A surface built mostly from helices, with small alanines and a glycine set among charged side chains, poses a mixed chemical problem: a binder must cover the nonpolar patches without burying a charge that has no partner. Here that surface belongs to a putative bacterial pterin-4-alpha-carbinolamine dehydratase, and the binder is an antibody Fv.

Target: MANKLSNDEIQAGLRALPGWSLVEGRIEKVFSFGTYADGVAFAVKVAMAAEKADHHPDSLEILWGKVKVAYVTHSAGGVTKLDLEQAAKVDTLA

Starting Fv: VH: EVQLVQSGAEVKKPGSSVKVSCKASGYTSTKYRASWVRQAPGQGLEWMGEIITIIDLTYYAQKFQGRVTITADESTSTAYMELSSLRSEDTAVYYCAREDLSSEPSITYWGQGTLVTVSS VL: NFMLTQPHSVSESPGKTVTISCTRSSGSIGSNDVQWYQQRPGSAPTTVIYRNNERPSGVPDRFSGSIDSSSNSASLTISGLKTEDEADYYCQSRDGSKVSSVFGGGTKLTVL

Computed backbone of the complex, before any changes:
Amino acid sequence: MANKLSNDEIQAGLRALPGWSLVEGRIEKVFSFGTYADGVAFAVKVAMAAEKADHHPDSLEILWGKVKVAYVTHSAGGVTKLDLEQAAKVDTLA
Amino acid sequence: EVQLVQSGAEVKKPGSSVKVSCKASGYTSTKYRASWVRQAPGQGLEWMGEIITIIDLTYYAQKFQGRVTITADESTSTAYMELSSLRSEDTAVYYCAREDLSSEPSITYWGQGTLVTVSS
Amino acid sequence: NFMLTQPHSVSESPGKTVTISCTRSSGSIGSNDVQWYQQRPGSAPTTVIYRNNERPSGVPDRFSGSIDSSSNSASLTISGLKTEDEADYYCQSRDGSKVSSVFGGGTKLTVL
């Protein structure tokens, strides 16, 4: 299982992930879309990728013209390398 | 200052492969982005791909997908780029460019370049 | 990926000021930070501007960068031109959705 990262390790990972930030113990990003339907389609892609990876967002929120994605590894008690890897994958789906 | 040292120039035949190395001198950080950028004679800079060691992921430009492999050996602080099925238009200087992700600001430093000549 | 378009060449006299443009073809120039690299003849590139307008240690303050959302472009401005500024200049920005890097075509600066 992946180990909990230190704050310094998380920040180094986030420097490779534009738009992702550490918020209340989770890494999060908000994605913007011109229509609600495009946001829903993106969210479905994220959910399907999560099933394939067997690692799911802590939250996946469909908002008006926006989708918020958050990762943390509860079994590790914090953000892990797997969370950073999945965040990178989500960026390719937008 | 970080100093990046690349392997020496190579002359290759069409259809063969080349593997270029890029080592950080006196530098041991395992948290970096290593990008490979080539420059054909008289031409501009062309991004080929990168490895991000913190998340252990590689990304390739679509043009090179299937021909390029980028790896890193963290024990030696060395990144590698291998380009296969070489052809004459692959003649270029190949640069590594590394960004230290463990520090703020993350400034990109460049290796000296490696000339790869593809000729029959 | 989007394209970054630069003029092929610019020239100016020593002591004067030159501006090199870098126009993004799609999406906003402000979506990702812009870097500028200087490449002197026969040498590897070096960073002169990062994060749109910041200078690494050792880069003279006569080098400055800016972003203009109305023209969807970035600019490198070099004041007090010196002959050693004669080089090729490249802008660069990342494409977050492709997790890739995009370089402008480069601008040859001649100091006459």
């Amino acid at each position: 299982m992946a180990n909990k990262l230190s704050n310094d390790e998380i920040q180094a990972g986030l420097r490779a992930l534009p738009g992702w930030s550490l918020v209340e113990g989770r890494i999060e990003k908000v994605f913007s879309f011109g229509t609600y339907a495009d946001g829903v389609a993106f969210a479905v892609k994220v959910a399907m990728a999560a099933e394939k990876a067997d690692h799911h967002p802590d939250s996946l929120e469909i908002l008006w013209g926006k989708v918020k994605v958050a990762y943390v590894t509860h079994s590790a008690g914090g953000v892990t390398k797997l969370d950073l890897e999945q965040a990178a994958k989500v960026d390719t789906l937008a | 200052e970080v100093q990046l040292v690349q392997s020496g120039a190579e002359v290759k035949k069409p259809g063969s492969s080349v593997k270029v190395s890029c080592k950080a001198s006196g530098y041991t950080s395992t948290k970096y982005r290593a990008s490979w950028v080539r420059q054909a004679p008289g031409q501009g800079l062309e991004w080929m791909g990168e490895i991000i060691t913190i998340i252990d992921l590689t990304y390739y430009a679509q043009k090179f997908q299937g021909r390029v492999t980028i790896t890193a050996d963290e024990s030696t602080s060395t990144a590698y780029m291998e380009l296969s099925s070489l052809r004459s238009e692959d003649t270029a200087v190949y640069y590594c460019a590394r960004e230290d992700l463990s520090s703020e600001p993350s400034i990109t430093y460049w290796g000296q370049g490696t000339l790869v000549t593809v000729s029959s | 990926n989007f394209m970054l378009t630069q003029p092929h060449s610019v020239s100016e006299s020593p002591g004067k000021t030159v501006t090199i443009s870098c126009t993004r073809s799609s999406g906003s120039i402000g979506s990702n930070d812009v870097q500028w690299y200087q490449q002197r003849p026969g040498s590897a590139p070096t960073t002169v501007i990062y994060r749109n307008n910041e200078r690494p240690s050792g880069v003279p303050d006569r080098f400055s960068g800016s972003i203009d959302s109305s023209s969807n472009s970035a600019s490198l401005t070099i004041s007090g031109l010196k002959t050693e500024d004669e080089a090729d200049y490249y802008c660069q920005s990342r494409d977050g959705s492709k997790v890739s890097s995009v370089f402008g075509g480069g601008t040859k600066l001649t100091v006459l």

All structures and outcomes here are computed, by predicting each complex and scoring its interface, and none is measured. Numbering is sequential along each chain; binder residues carry VH or VL, and unprefixed residues are the target's.

At the start, VH K31 in CDR-H1 lies against E9 and A12. In CDR-H2, VH I52, VH I54 and VH I55 meet A16, G13 and L84, respectively. In CDR-H3, VH L101 covers A12 and R15 and makes a backbone hydrogen bond to R15, which also forms a salt bridge with VH E104. Each mutant is compared with the baseline, the best design so far.

VH Y59R/S102D is predicted to be harmless, but no better. The arginine grazes A88, as the tyrosine does, and also T92, while the aspartate keeps the serine's faint contact with A12 and R15. Neither gains a firm partner, and the baseline stays.

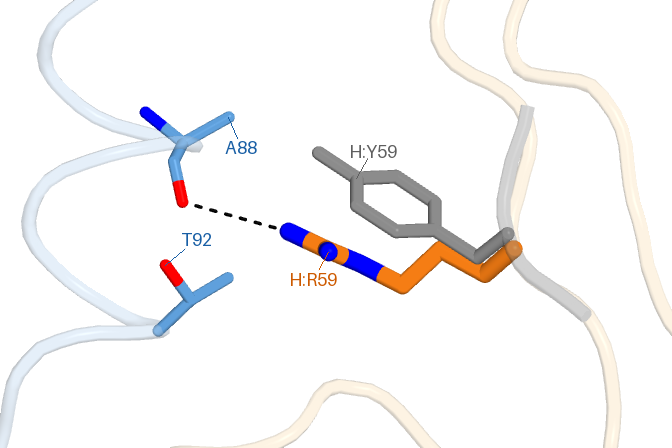
VH Y59R near A88 and T92, with the old side chain gray, the new one orange and target residues blue. Only one of the repeated predictions is pictured each time, with dashes for its possible hydrogen bonds; a bond that most other predictions lack is treated as absent in the text.

VH D56I ranks far worse. The aspartate sits at the edge of K81, and with isoleucine the Fv cannot be placed reliably. A carboxylate probably suits the neighborhood of a lysine better than a branched hydrocarbon does.

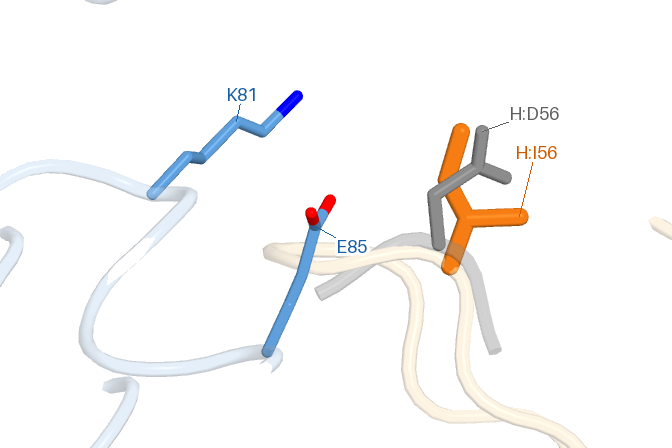
VH D56I with K81 and E85.

VH I55L with VL G96L is superior by the score. Leucine at VH 55, branching farther from the backbone, keeps L84 and also reaches L17. In CDR-L3, a glycine that only skims D91 becomes a leucine resting on P18. The added nonpolar contact plausibly outweighs the loss of VH I52 against A16, though neither substitution can be credited alone. Both enter the baseline.

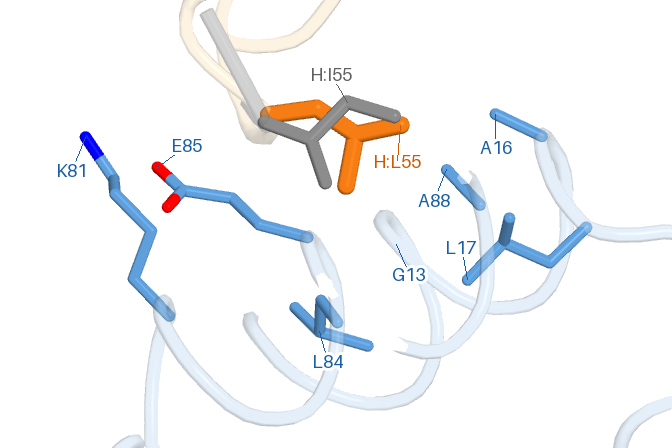
VH I55L among target residues including L17 and L84.

VH I54Y/L57E is predicted to be very damaging. In the baseline, VH I54 fits against G13 and VH L57 brushes A88; the mutant has no dependable binding mode. The ring may be too large for the space over glycine, or the glutamate poorly placed beside alanine.

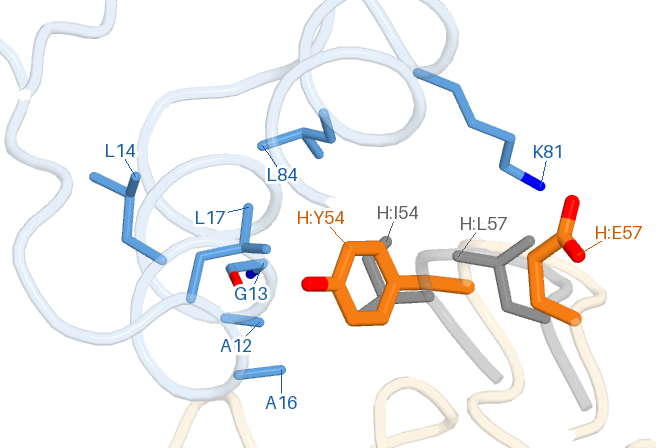
VH I54Y/L57E overlaid on the earlier design's pose, near G13, A16 and L84.

VH K31Y ranks better. Tyrosine preserves the lysine's packing against E9 and A12 and adds a hydrogen bond to E9, which VH I54 now contacts too. Lysine might seem the natural partner for glutamate, but it forms no salt bridge here, and a rigid ring may present its polar group more effectively. The substitution is carried forward.

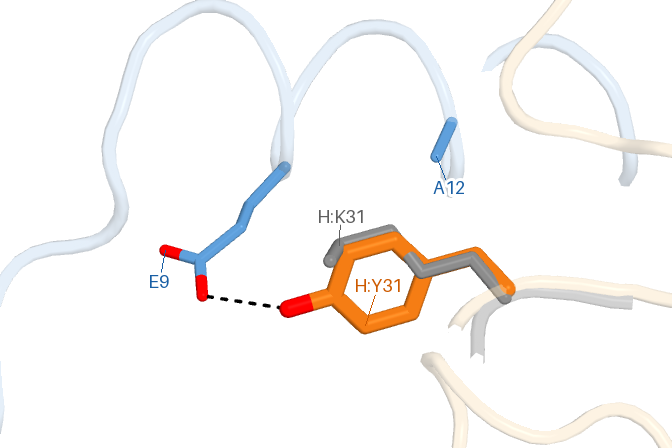
VH K31Y beside E9 and A12.

VH S106D is inferior by the score. Serine lightly touches R15, whereas aspartate, despite its complementary charge, holds no consistent target contact. R15 gains a backbone hydrogen bond from VH S102 but loses one that VH S103 makes in the baseline, along with the VH E104 salt bridge. The extra acid seems to disturb an existing network.

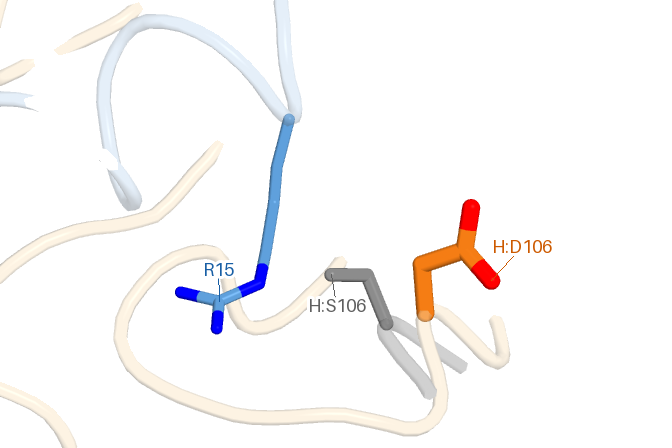
VH S106D and R15.

VH E104Q is predicted to be harmful. Glutamine still lies against R15 but cannot form the salt bridge. The VH S103 hydrogen bond to R15 and the VH L101 contact with A16 also disappear. Since the two side chains are similar in size, the charge probably helps hold this loop in place.

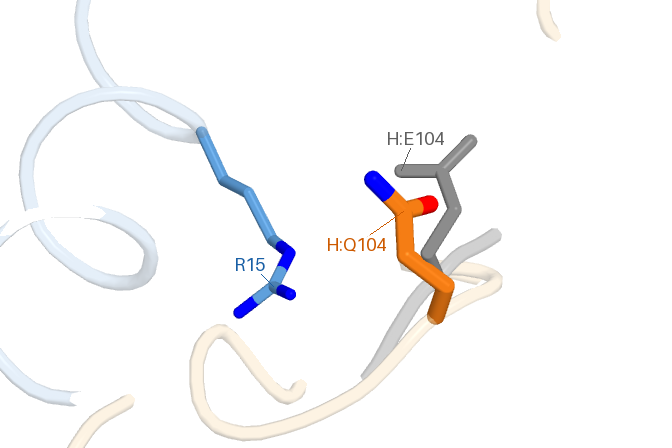
VH E104Q next to R15.

VH R33I/E104Q ranks far below the baseline. It removes both the R15 salt bridge and an arginine that grazes R15 and A16, and no reliable complex emerges. VH E104Q alone costs less, suggesting that VH R33 matters more than its sparse contacts imply.

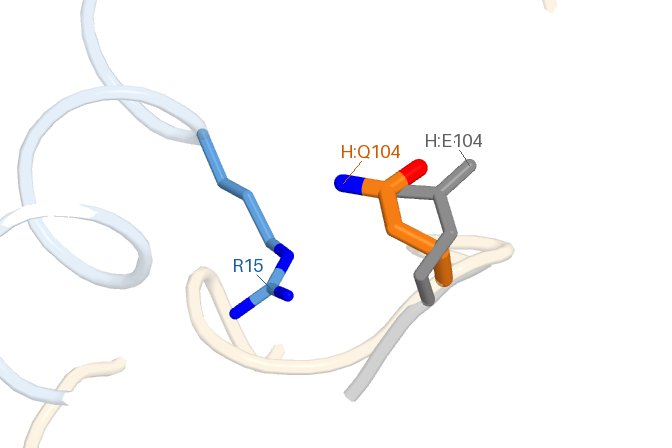
VH E104Q and R15, with the mutant superimposed on the earlier design's pose.

For VH S102R, the prediction is severe damage. The serine only skirts R15, yet with arginine the Fv's placement becomes uncertain. A long cation beside R15 could crowd or repel it, which fits the earlier tolerance of a small aspartate here.

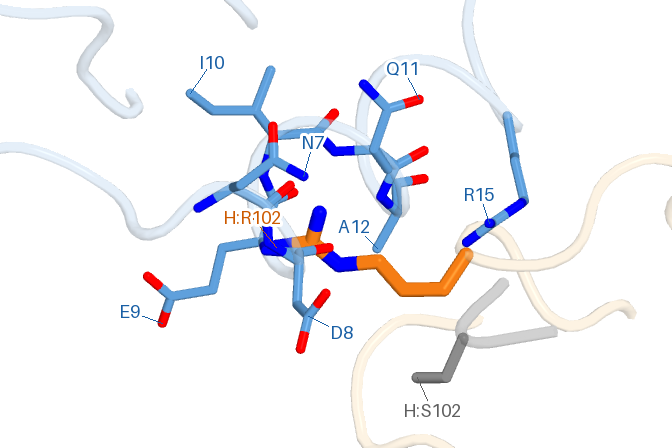
VH S102R set onto the earlier design's pose, near D8, A12 and R15.

VH I54E with VL V99H is greatly inferior by the score. The isoleucine covers E9 and G13, the valine just reaches T92, and their replacements yield no trustworthy arrangement. Putting an acid beside E9 is a likely penalty, although the histidine may contribute.

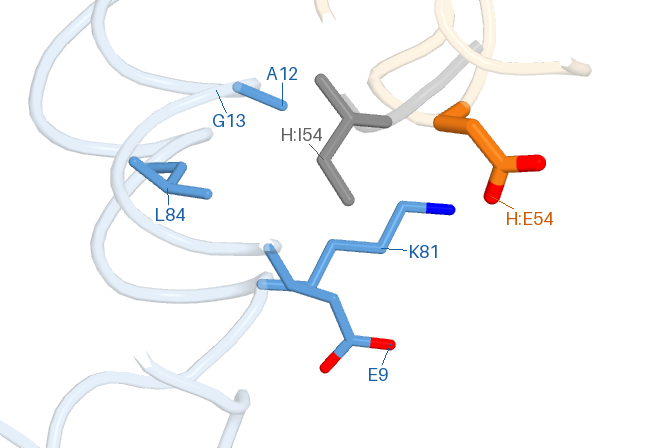
VH I54E with nearby E9, A12 and G13.

VH R33K/S106R ranks much worse. Both original residues lie at the fringe of R15, and the mutant's binding geometry is unresolved. Lysine retains the charge at VH 33 but changes its shape, while the new arginine adds positive charge near R15; either could be responsible.

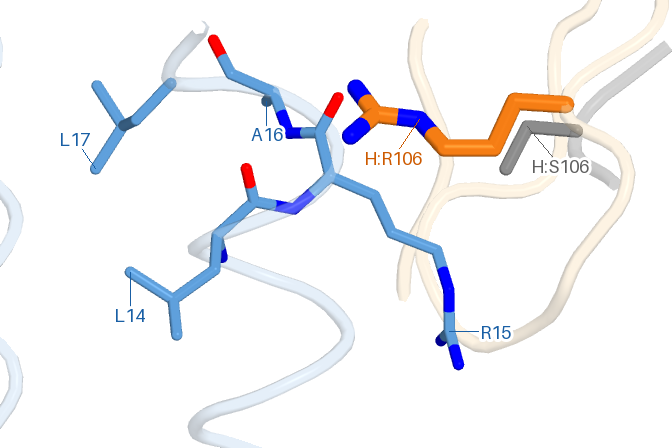
VH S106R overlaid on the earlier design's pose, beside L14, R15, A16 and L17.

VH I54L/S102Y is predicted to be strongly harmful. Leucine gives up the isoleucine's packing against E9 and G13 and makes a backbone hydrogen bond to K81. Tyrosine trades the serine's faint R15 contact for D8 and A12, while VH L101 loses A12. The new contacts appear to displace more valuable ones.

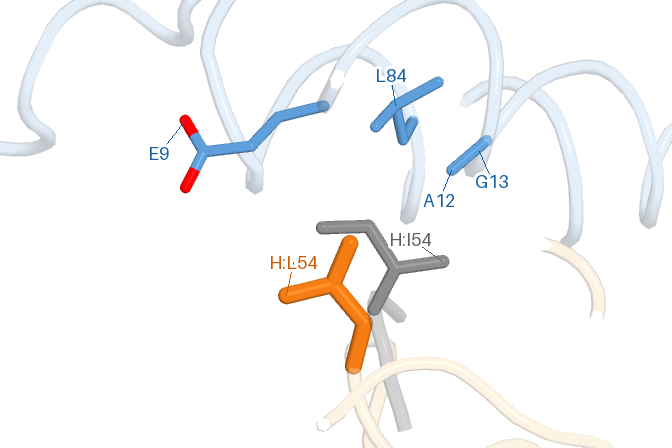
VH I54L with E9, A12, G13 and L84.

By the score, VH L55V/E104H is far inferior. The leucine's contact with L84 and the glutamate's bridge to R15 give way to a complex too uncertain to interpret. Valine has less reach and histidine lacks the negative charge, so both sites may suffer.

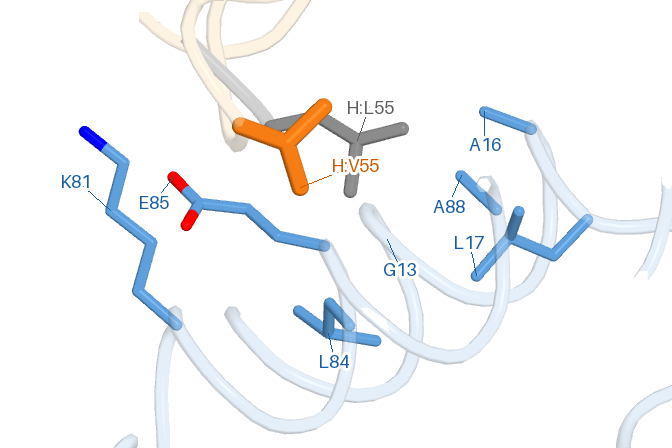
VH L55V amid target residues including L17, L84 and A88.

VH Y31F/S106A is predicted to be highly damaging. Each substitution deletes a hydroxyl, one from the tyrosine that hydrogen-bonds to E9 and one from the serine near R15, and the Fv finds no convincing position. Losing the E9 bond is a plausible cause, but the pair does not isolate it.

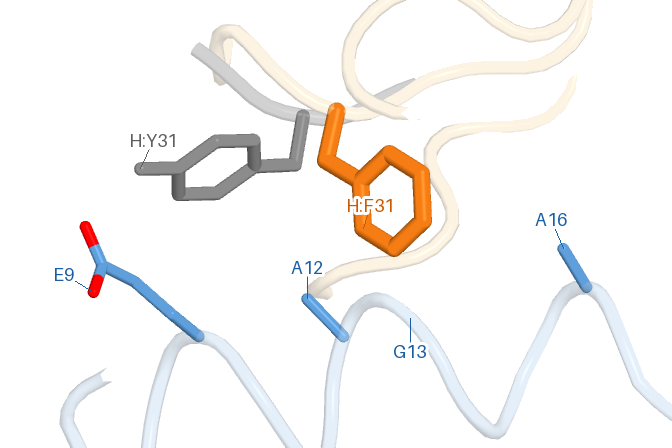
VH Y31F facing E9, A12, G13 and A16.

VH D56W/S102Q ranks far worse. Small polar residues bordering K81 and R15 become larger ones, and no credible docking remains. As with VH D56I, a hydrophobic group replaces the acid near K81, though the glutamine's added length may also hurt.

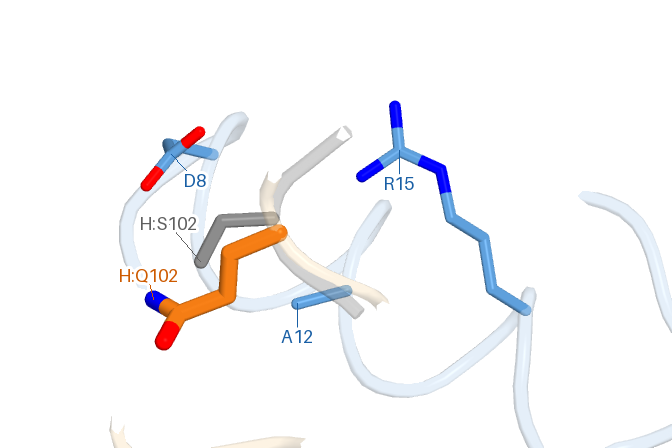
VH S102Q near D8, A12 and R15.

VH I107L with VL N32L is predicted to be advantageous. Neither residue at VH 107 keeps a target contact, but in CDR-L1 an unengaged asparagine becomes a leucine against P18. VL L96 gains contact with D91, while VH I54 loses E9. Fuller cover of the nonpolar proline ring is the likeliest explanation, although an indirect effect of VH L107 is possible. Both substitutions are kept.

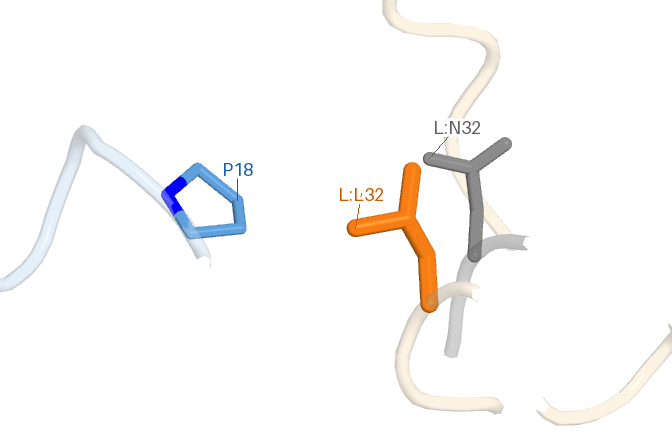
VL N32L beside P18.

The best design thus combines VH K31Y/I55L/I107L with VL N32L/G96L. It ranks far better than the start, and its interface is predicted with confidence.

Final Fv: VH: EVQLVQSGAEVKKPGSSVKVSCKASGYTSTYYRASWVRQAPGQGLEWMGEIITILDLTYYAQKFQGRVTITADESTSTAYMELSSLRSEDTAVYYCAREDLSSEPSLTYWGQGTLVTVSS VL: NFMLTQPHSVSESPGKTVTISCTRSSGSIGSLDVQWYQQRPGSAPTTVIYRNNERPSGVPDRFSGSIDSSSNSASLTISGLKTEDEADYYCQSRDLSKVSSVFGGGTKLTVL

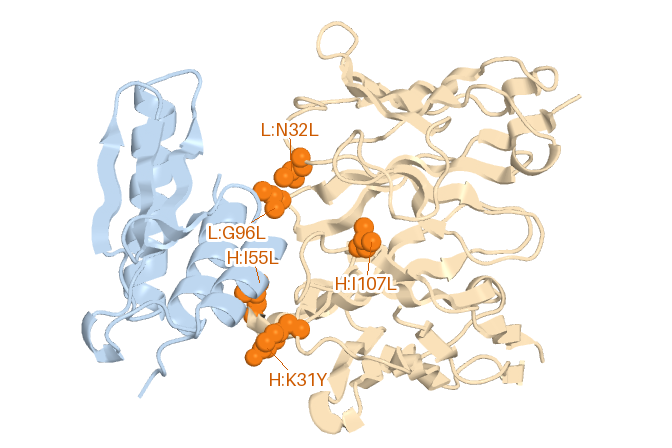
The final complex, with the target pale blue, the binder pale orange and side chains that differ from the start as orange spheres.

The predictions favor a binder that pairs this target's charges selectively and fits aliphatic side chains between them. R15 wants the acid of VH E104, supported by backbone hydrogen bonds from VH L101 and VH S103. E9 favors a hydrogen-bonding tyrosine at VH 31. K81 suits VH D56, which forms a salt bridge with it in the final model despite the like charge of nearby E85. The nonpolar contact comes from VH I54 over G13, VH L55 against L17 and L84, VH L101 across A12, R15 and A16, and VL L32 and VL L96 around P18.

The predictions disfavor neutralizing VH E104, making VH 56 hydrophobic, or placing arginine at VH 102 or aspartate at VH 106. Less directly, because the evidence comes from paired substitutions, they also argue against replacing VH I54 or VH R33, shortening VH L55, or removing the hydroxyl of VH Y31.